# Fitting a nanobody around a loop tryptophan in a TipAS domain

A tryptophan in a loop between helices is the landmark of this site on a TipAS antibiotic-recognition domain-containing protein from Eubacteriales. The binder is a 125-residue nanobody. All structures and outcomes here are computed by a model, not measured.

Target sequence: MGEELLEVLNAAFQAGDPAGDLAQEAVKLHRQWLSYYWHSYSKEAHIGLAQMYVDDERFRAYYDQKQPGTAAFLRDAVLVFAGKKK

Starting nanobody: QVQLQESGGGLVQAGGSLRLSCAASGHTSSIIVVGWFRQAPGKEREFVGAILRYVDMTSYADSVKDRFTISRDNAKNTVYLEMNNLKPEDTAVYYCAALDDFFGDPTRPEAYDYWGQGTQVTVSS

Computed backbone of the complex, before any changes:
């Protein structure tokens, strides 16, 4: 699950559009993974978690392991998914 | 280093309620998940529920999900377990635990790095 998400996310980041189909697919994969362990989901909670990935150096390093800025790209894609960004 | 301290345990009649507290100190900024576990005499430690520190995402064991609620107060570095409609089967030592890795399985005790000392909850019939 985690490796598939990272592969899709890295490809989406190379494409450069957080609103693009590949970026939105990455967000949906991330939501699916969250739902496996966590009973409650909201777009607001998803935004908060994605922002934590940017703010926490351990999680930022995980997402940025191949490409610096990947955590921030995921956060932007989640904001698009939630209707908070263009 | 993170230290966890449970409080609020005690004796309660069946049908009653208790609220447990888990106060964290030390490098609390590293904590991502706080979990609650319980252990009855002669049994293995059992998952009760968990909450993410920074977002309102929770998970509960099926046996408690309609009766127990986990909440947090990040300003106090404290997580609460509100237990309602208590049953004799809920009698156990309750432990809070902290996990500084989001990608672990929050239902498994082996995933957690820090543990409290436990607080006894006894539910009389």
């Amino acid at each position: 699950m985690g490796e598939e998400l990272l592969e899709v996310l890295n490809a989406a980041f190379q494409a450069g559009d957080p609103a693009g189909d590949l970026a939105q697919e990455a967000v949906k994969l991330h939501r699916q993974w969250l739902s496996y362990y966590w009973h409650s989901y909201s777009k607001e909670a998803h935004i908060g978690l994605a922002q934590m990935y940017v703010d926490d150096e351990r999680f930022r390093a995980y997402y940025d392991q191949k490409q610096p800025g990947t955590a921030a790209f995921l956060r932007d894609a989640v904001l698009v998914f939630a209707g908070k960004k263009k | 280093q993170v230290q966890l301290q449970e409080s609020g345990g005690g004796l309660v009649q069946a049908g009653g309620s208790l609220r447990l507290s888990c106060a964290a100190s030390g490098h609390t900024s590293s904590i991502i998940v706080v979990g609650w576990f319980r252990q009855a005499p002669g049994k293995e430690r059992e998952f009760v529920g968990a909450i993410l520190r920074y977002v309102d995402m929770t998970s509960y064991a099926d046996s408690v999900k309609d009766r127990f609620t986990i909440s947090r107060d990040n300003a106090k570095n404290t997580v609460y377990l509100e237990m309602n409609n208590l049953k004799p089967e809920d009698t156990a030592v309750y432990y809070c635990a902290a996990l500084d890795d989001f990608f672990g399985d929050p239902t498994r005790p082996e995933a957690y790095d820090y543990w409290g000392q436990g607080t006894q909850v006894t539910v009389s019939s």

Numbering runs sequentially along each chain, not by an antibody scheme. Initially, nanobody Val33, Ala50, Leu52, Met57, Ser59, Phe102 and Pro106 gather around that tryptophan, target Trp38. Every swap is in the nanobody, and each variant is compared with the incumbent, the best design so far.

## Variant 1

Ser59→Arg/Asp100→Leu is predicted to be beneficial and becomes the incumbent. In CDR2, Arg59 keeps serine's contact with target Trp38 and hydrogen bond to the target Tyr37 backbone, while reaching far enough to pack against and hydrogen-bond with target His39. Position 100 in CDR3 still bonds to target Arg58 through its backbone. Arginine's reach plausibly helps, though neither swap is tested alone.

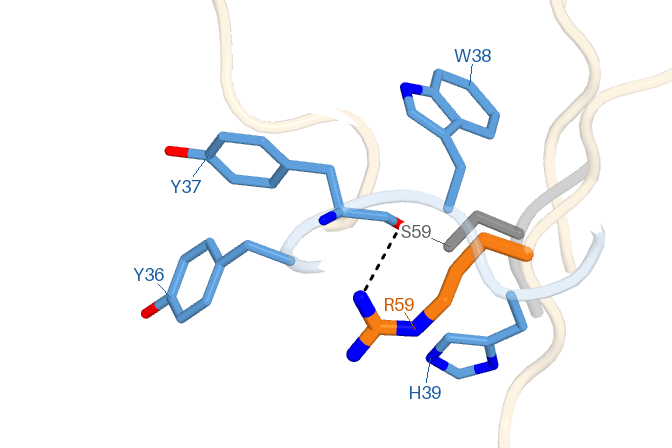
Ser59→Arg beside target Tyr37, Trp38 and His39, with the old side chain gray, the new one orange and the target blue. Here and below, any dashes link polar atoms that lie close in one sampled model; some don't hold up in repeat predictions, and the text doesn't count them.

## Variant 2

Met57→Trp/Phe102→Lys underperforms badly in silico, leaving no reliable docking arrangement. In the incumbent, Met57 nestles among target Leu34, Trp38, Tyr41 and Ala45, and Phe102 touches target Phe59. A bulky indole may not fit the first spot, and a charge may not suit the second.

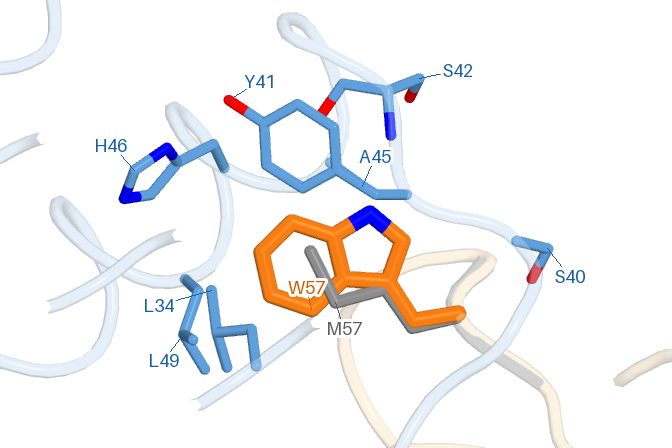
Met57→Trp overlaid on the earlier design's pose, near target Leu34, Tyr41 and Ala45.

## Variant 3

With Leu52→Tyr/Arg59→Leu, predicted binding is much weaker, and the model cannot place the nanobody confidently. Both original residues lean on target Trp38. Tyrosine might crowd it, while leucine cannot make arginine's side-chain hydrogen bonds.

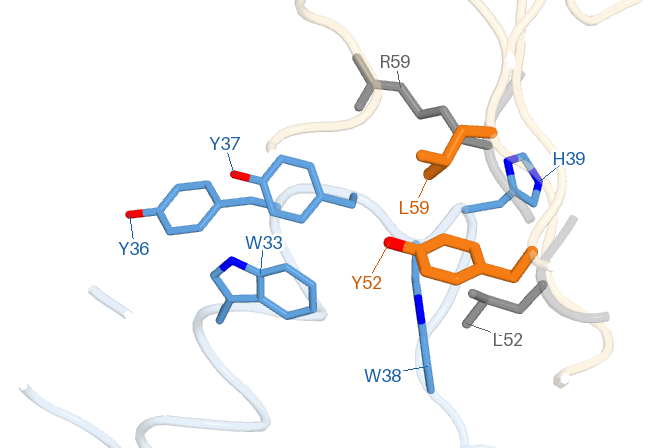
Leu52→Tyr and Arg59→Leu around target Tyr37, Trp38 and His39.

## Variant 4

Met57→Tyr/Asp105→Glu is predicted to be strongly deleterious, with no dependable pose. Lengthening CDR3's Asp105, which rests on target Tyr37, is the milder change chemically. I suspect the rigid ring replacing flexible Met57, but the pair cannot prove it.

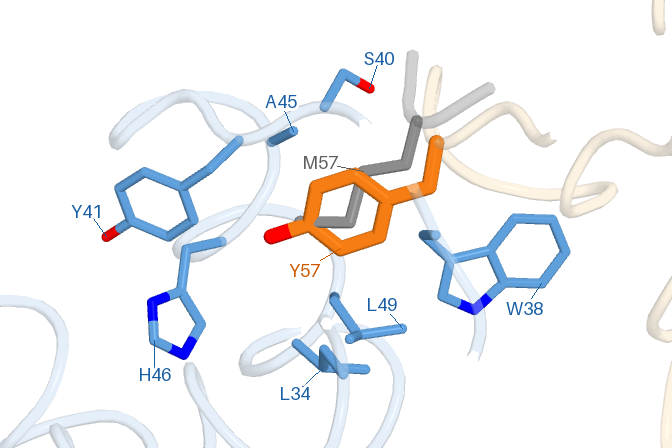
Met57→Tyr among target Leu34, Trp38, Tyr41 and Ala45.

## Variant 5

Leu100→Phe/Phe103→Glu comes out neutral in the model, so the incumbent stays. The backbone bond from position 100 to target Arg58 survives. Glu103 retains phenylalanine's contact with target Trp33 but loses target Met1 and Tyr62, suggesting those contacts are dispensable here, unless Phe100 compensates.

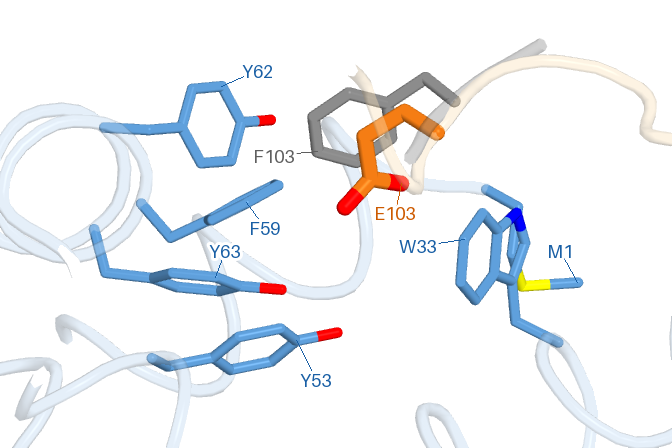
Phe103→Glu near target Met1, Trp33 and Tyr62.

## Variant 6

Asp56→Tyr/Phe102→Tyr leaves predicted binding about the same and is not kept. Either residue at 56 only grazes target Ser40 and Ala45. Tyr102 stays against target Phe59 and adds packing and a hydrogen bond with target Tyr53, while Arg59 gains a bond to the target Tyr36 backbone. These extra contacts bring no evident advantage.

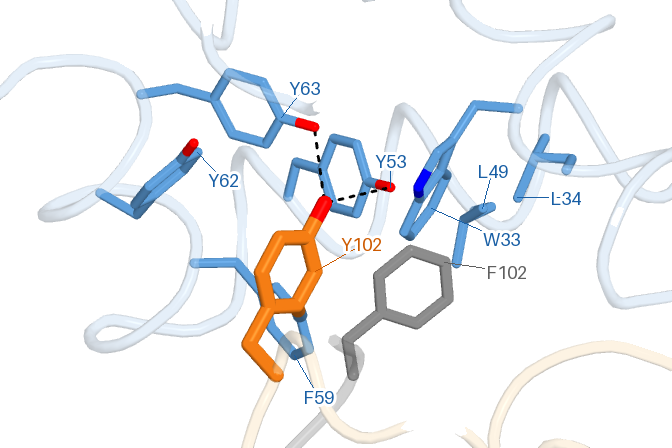
Phe102→Tyr alongside target Tyr53 and Phe59.

## Variant 7

After Tyr54→Leu/Arg59→His, the modelled interface deteriorates sharply and no convincing pose remains. The swaps remove a CDR2 ring lying against target Met52 and shorten the side chain at 59. Histidine can hydrogen-bond, but probably cannot span target Tyr37 to His39 as arginine does.

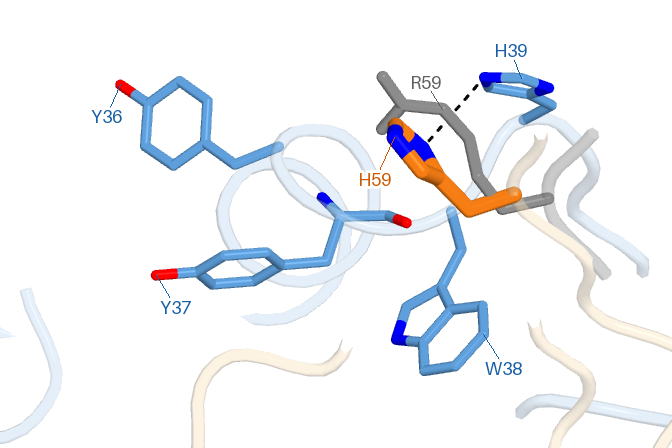
Arg59→His facing target Tyr37, Trp38 and His39.

## Variant 8

Ile32→Leu/Arg59→Ser is less likely to bind, by the model. In CDR1, Leu32 touches target Phe59 just as isoleucine does. Ser59 still meets target Trp38 but loses the Tyr37 backbone bond and all contact with His39, the likelier cause of the decline.

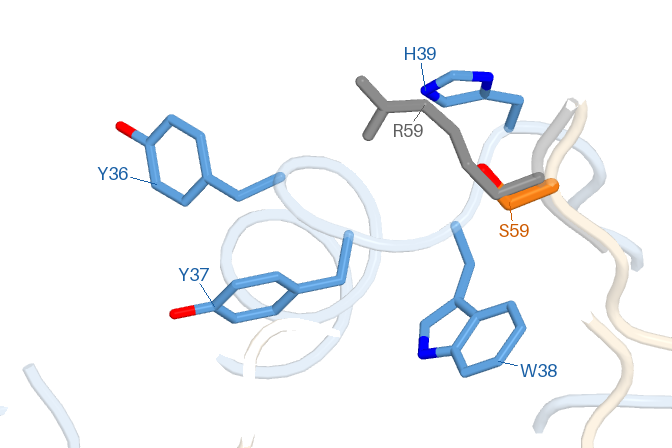
Arg59→Ser next to target Tyr37, Trp38 and His39.

## Variant 9

Ser29→Gln/Leu52→Trp underperforms by a wide margin in silico, and its placement is uncertain. CDR1's Ser29 has no consistent target contact to lose. Suspicion therefore falls on position 52, where a large indole replaces the leucine against target Trp38.

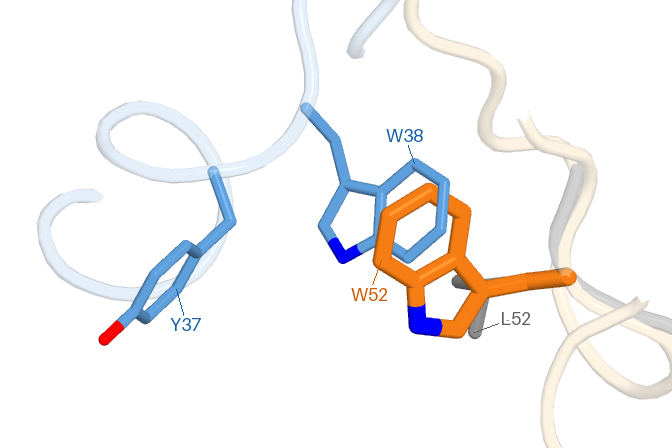
Leu52→Trp overlaid on the earlier design's pose, beside target Tyr37 and Trp38.

## Variant 10

With Ile51→Arg/Phe102→Ile, the modelled interface improves, giving a new incumbent. Ile102 keeps phenylalanine's contact with target Phe59 and adds target Arg58, perhaps because its compact, branched shape sits better there. Arg59 also picks up the target Tyr36 backbone. CDR2 position 51 only brushes target Trp38 before and after, so its share is unclear.

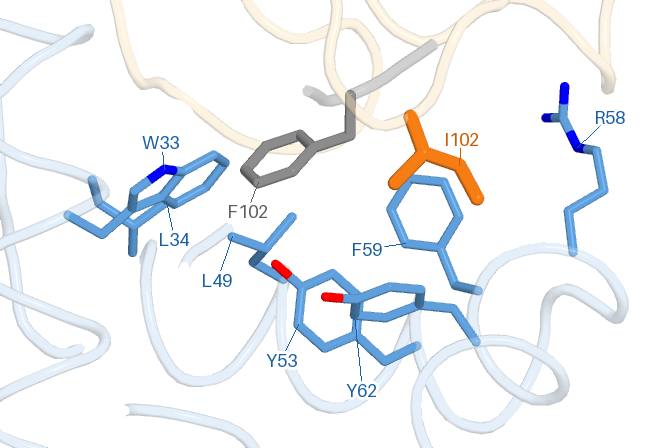
Phe102→Ile near target Arg58, Phe59 and Tyr62.

## Variant 11

Ser30→Pro/Arg59→Leu makes predicted binding far weaker, without a trustworthy pose. Proline could distort the CDR1 backbone where Ser30 bonds to target Arg58. Leucine again strips position 59 of the polar group that engages the target loop. Either could be enough.

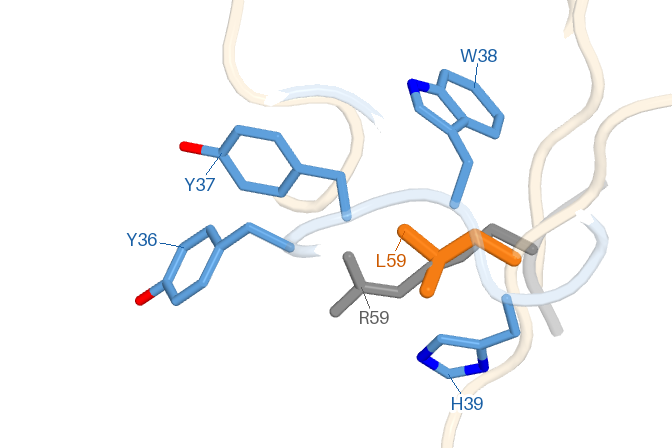
Arg59→Leu opposite target Tyr36, Tyr37 and His39.

## Variant 12

Leu52→His/Ile102→Leu is much less likely to bind, by the model, which settles on no clear arrangement. Histidine puts a polar ring where leucine meets target Trp38. Leu102 shifts the branch point of a side chain packed against target Arg58 and Phe59, a subtler change.

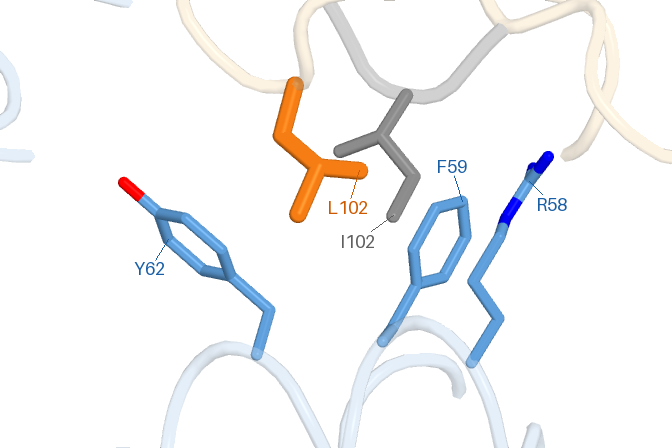
Ile102→Leu beside target Arg58, Phe59 and Tyr62.

## Variant 13

For Arg59→Val/Asp105→Trp, the prediction is strongly deleterious, with no credible docking. Valine cannot reproduce arginine's bonds to target Tyr36, Tyr37 and His39. Tryptophan adds considerable bulk where Asp105 touches target Tyr37, so both swaps may contribute.

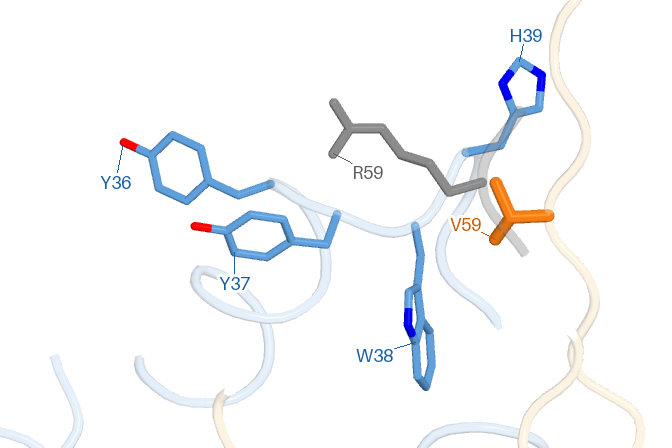
Arg59→Val by target Tyr36, Tyr37, Trp38 and His39.

## Variant 14

Met57→Gly/Leu100→Phe underperforms heavily in silico and yields no reliable pose. Phe100 appears harmless in variant 5, albeit in another background. That points toward glycine, which removes the side chain packed among target Leu34, Trp38, Tyr41 and Ala45.

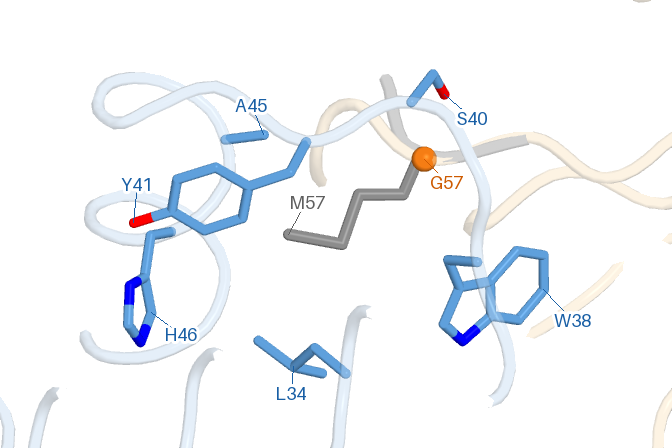
Met57→Gly overlaid on the earlier design's pose, near target Leu34, Trp38 and Ala45.

## Variant 15

With Leu52→Met/Tyr54→Lys, predicted binding is much stronger, and this becomes the incumbent. Nanobody Met52 keeps leucine's contact with target Trp38 and extends to target Leu49. Nanobody Val55 and Met57 also gain Leu49, while giving up target Gly48 and Tyr41, respectively.

Lys54 abandons tyrosine's contact with target Met52 and finds no steady replacement. CDR2 seems to resettle around target Leu49, perhaps through methionine's flexibility, the tyrosine's departure, or both.

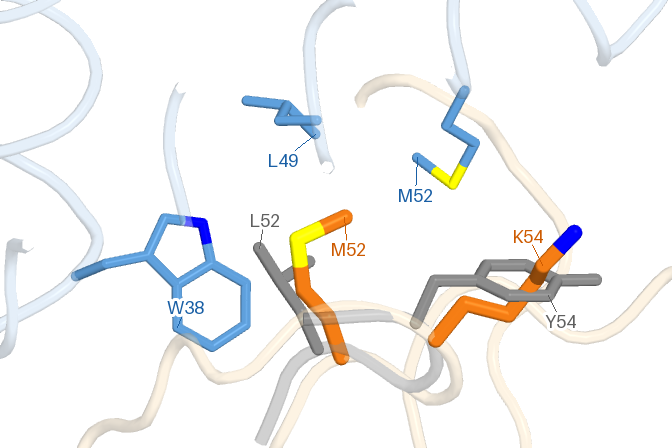
Leu52→Met and Tyr54→Lys with target Trp38, Leu49 and Met52.

## Variant 16

Arg59→Ser/Ile102→Leu is predicted to be deleterious. Ser59 retains target Trp38 and the Tyr37 backbone bond but loses Tyr36 and His39. Leu102 holds only target Phe59, whereas isoleucine in this incumbent also reaches Arg58 and Tyr62. Both patches thin out, so the cost may be shared.

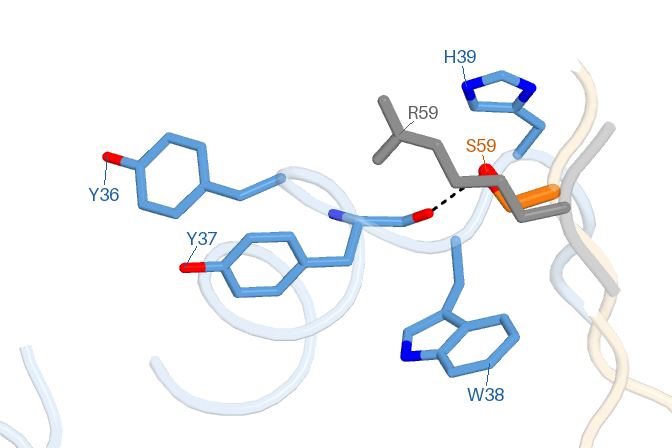
Arg59→Ser against the target stretch from Tyr36 to His39.

## Variant 17

Val33→Ile/Arg51→Ile underperforms in silico. CDR1 position 33 still packs against target Trp38, and position 51 still only skims it, so the contacts do not explain the drop.

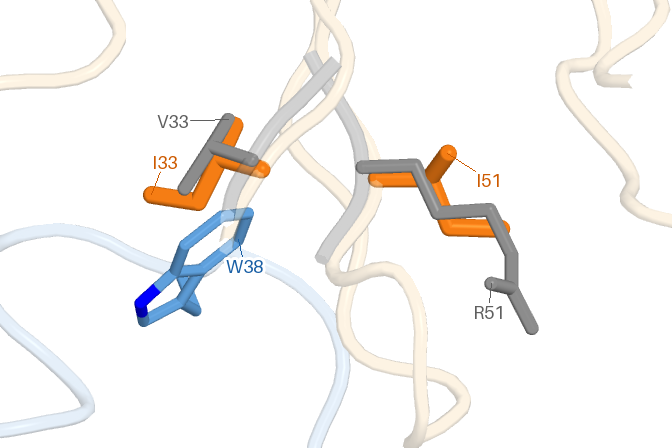
Val33→Ile and Arg51→Ile near target Trp38.

## What the predictions favor

The best design overall is variant 15, carrying Ile51→Arg/Leu52→Met/Tyr54→Lys/Ser59→Arg/Asp100→Leu/Phe102→Ile. It far outperforms the start in silico, with a confidently modelled interface.

Final nanobody: QVQLQESGGGLVQAGGSLRLSCAASGHTSSIIVVGWFRQAPGKEREFVGARMRKVDMTRYADSVKDRFTISRDNAKNTVYLEMNNLKPEDTAVYYCAALLDIFGDPTRPEAYDYWGQGTQVTVSS

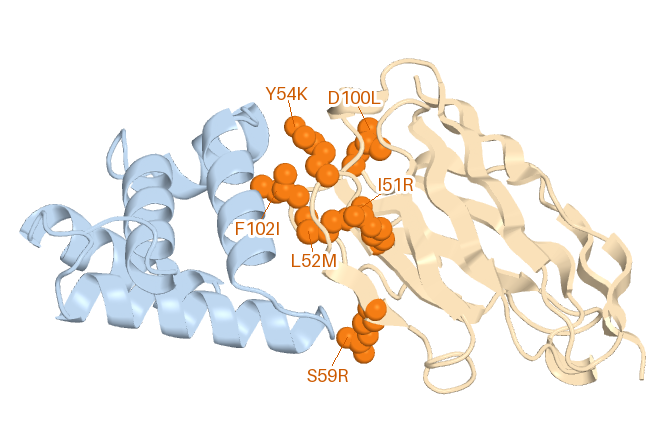
The final complex, with the target pale blue, the nanobody pale orange and the changed side chains as orange spheres.

The predictions favor flexible, nonpolar side chains between target Trp38 and Leu49, supplied by methionines at nanobody positions 52 and 57. Nanobody Val33, Ala50 and Pro106 complete the packing around Trp38. Along the target loop, they favor a long hydrogen-bond donor: Arg59 engages the Tyr36 and Tyr37 backbones and His39, while neighboring nanobody Thr58 bonds to His39 and Ser40.

On the target's helical patch of Arg58, Phe59 and Tyr62, the preferred design uses a branched hydrophobe, Ile102, with nanobody positions 30 and 100 holding Arg58 through their backbones. Positions 56 and 103 appear more forgiving, and 54 need not touch the target.

Because swaps come in pairs, individual preferences remain inferences. Still, the predictions argue against rings at nanobody positions 52 and 57, glycine at 57, and shorter replacements for Arg59, especially nonpolar ones.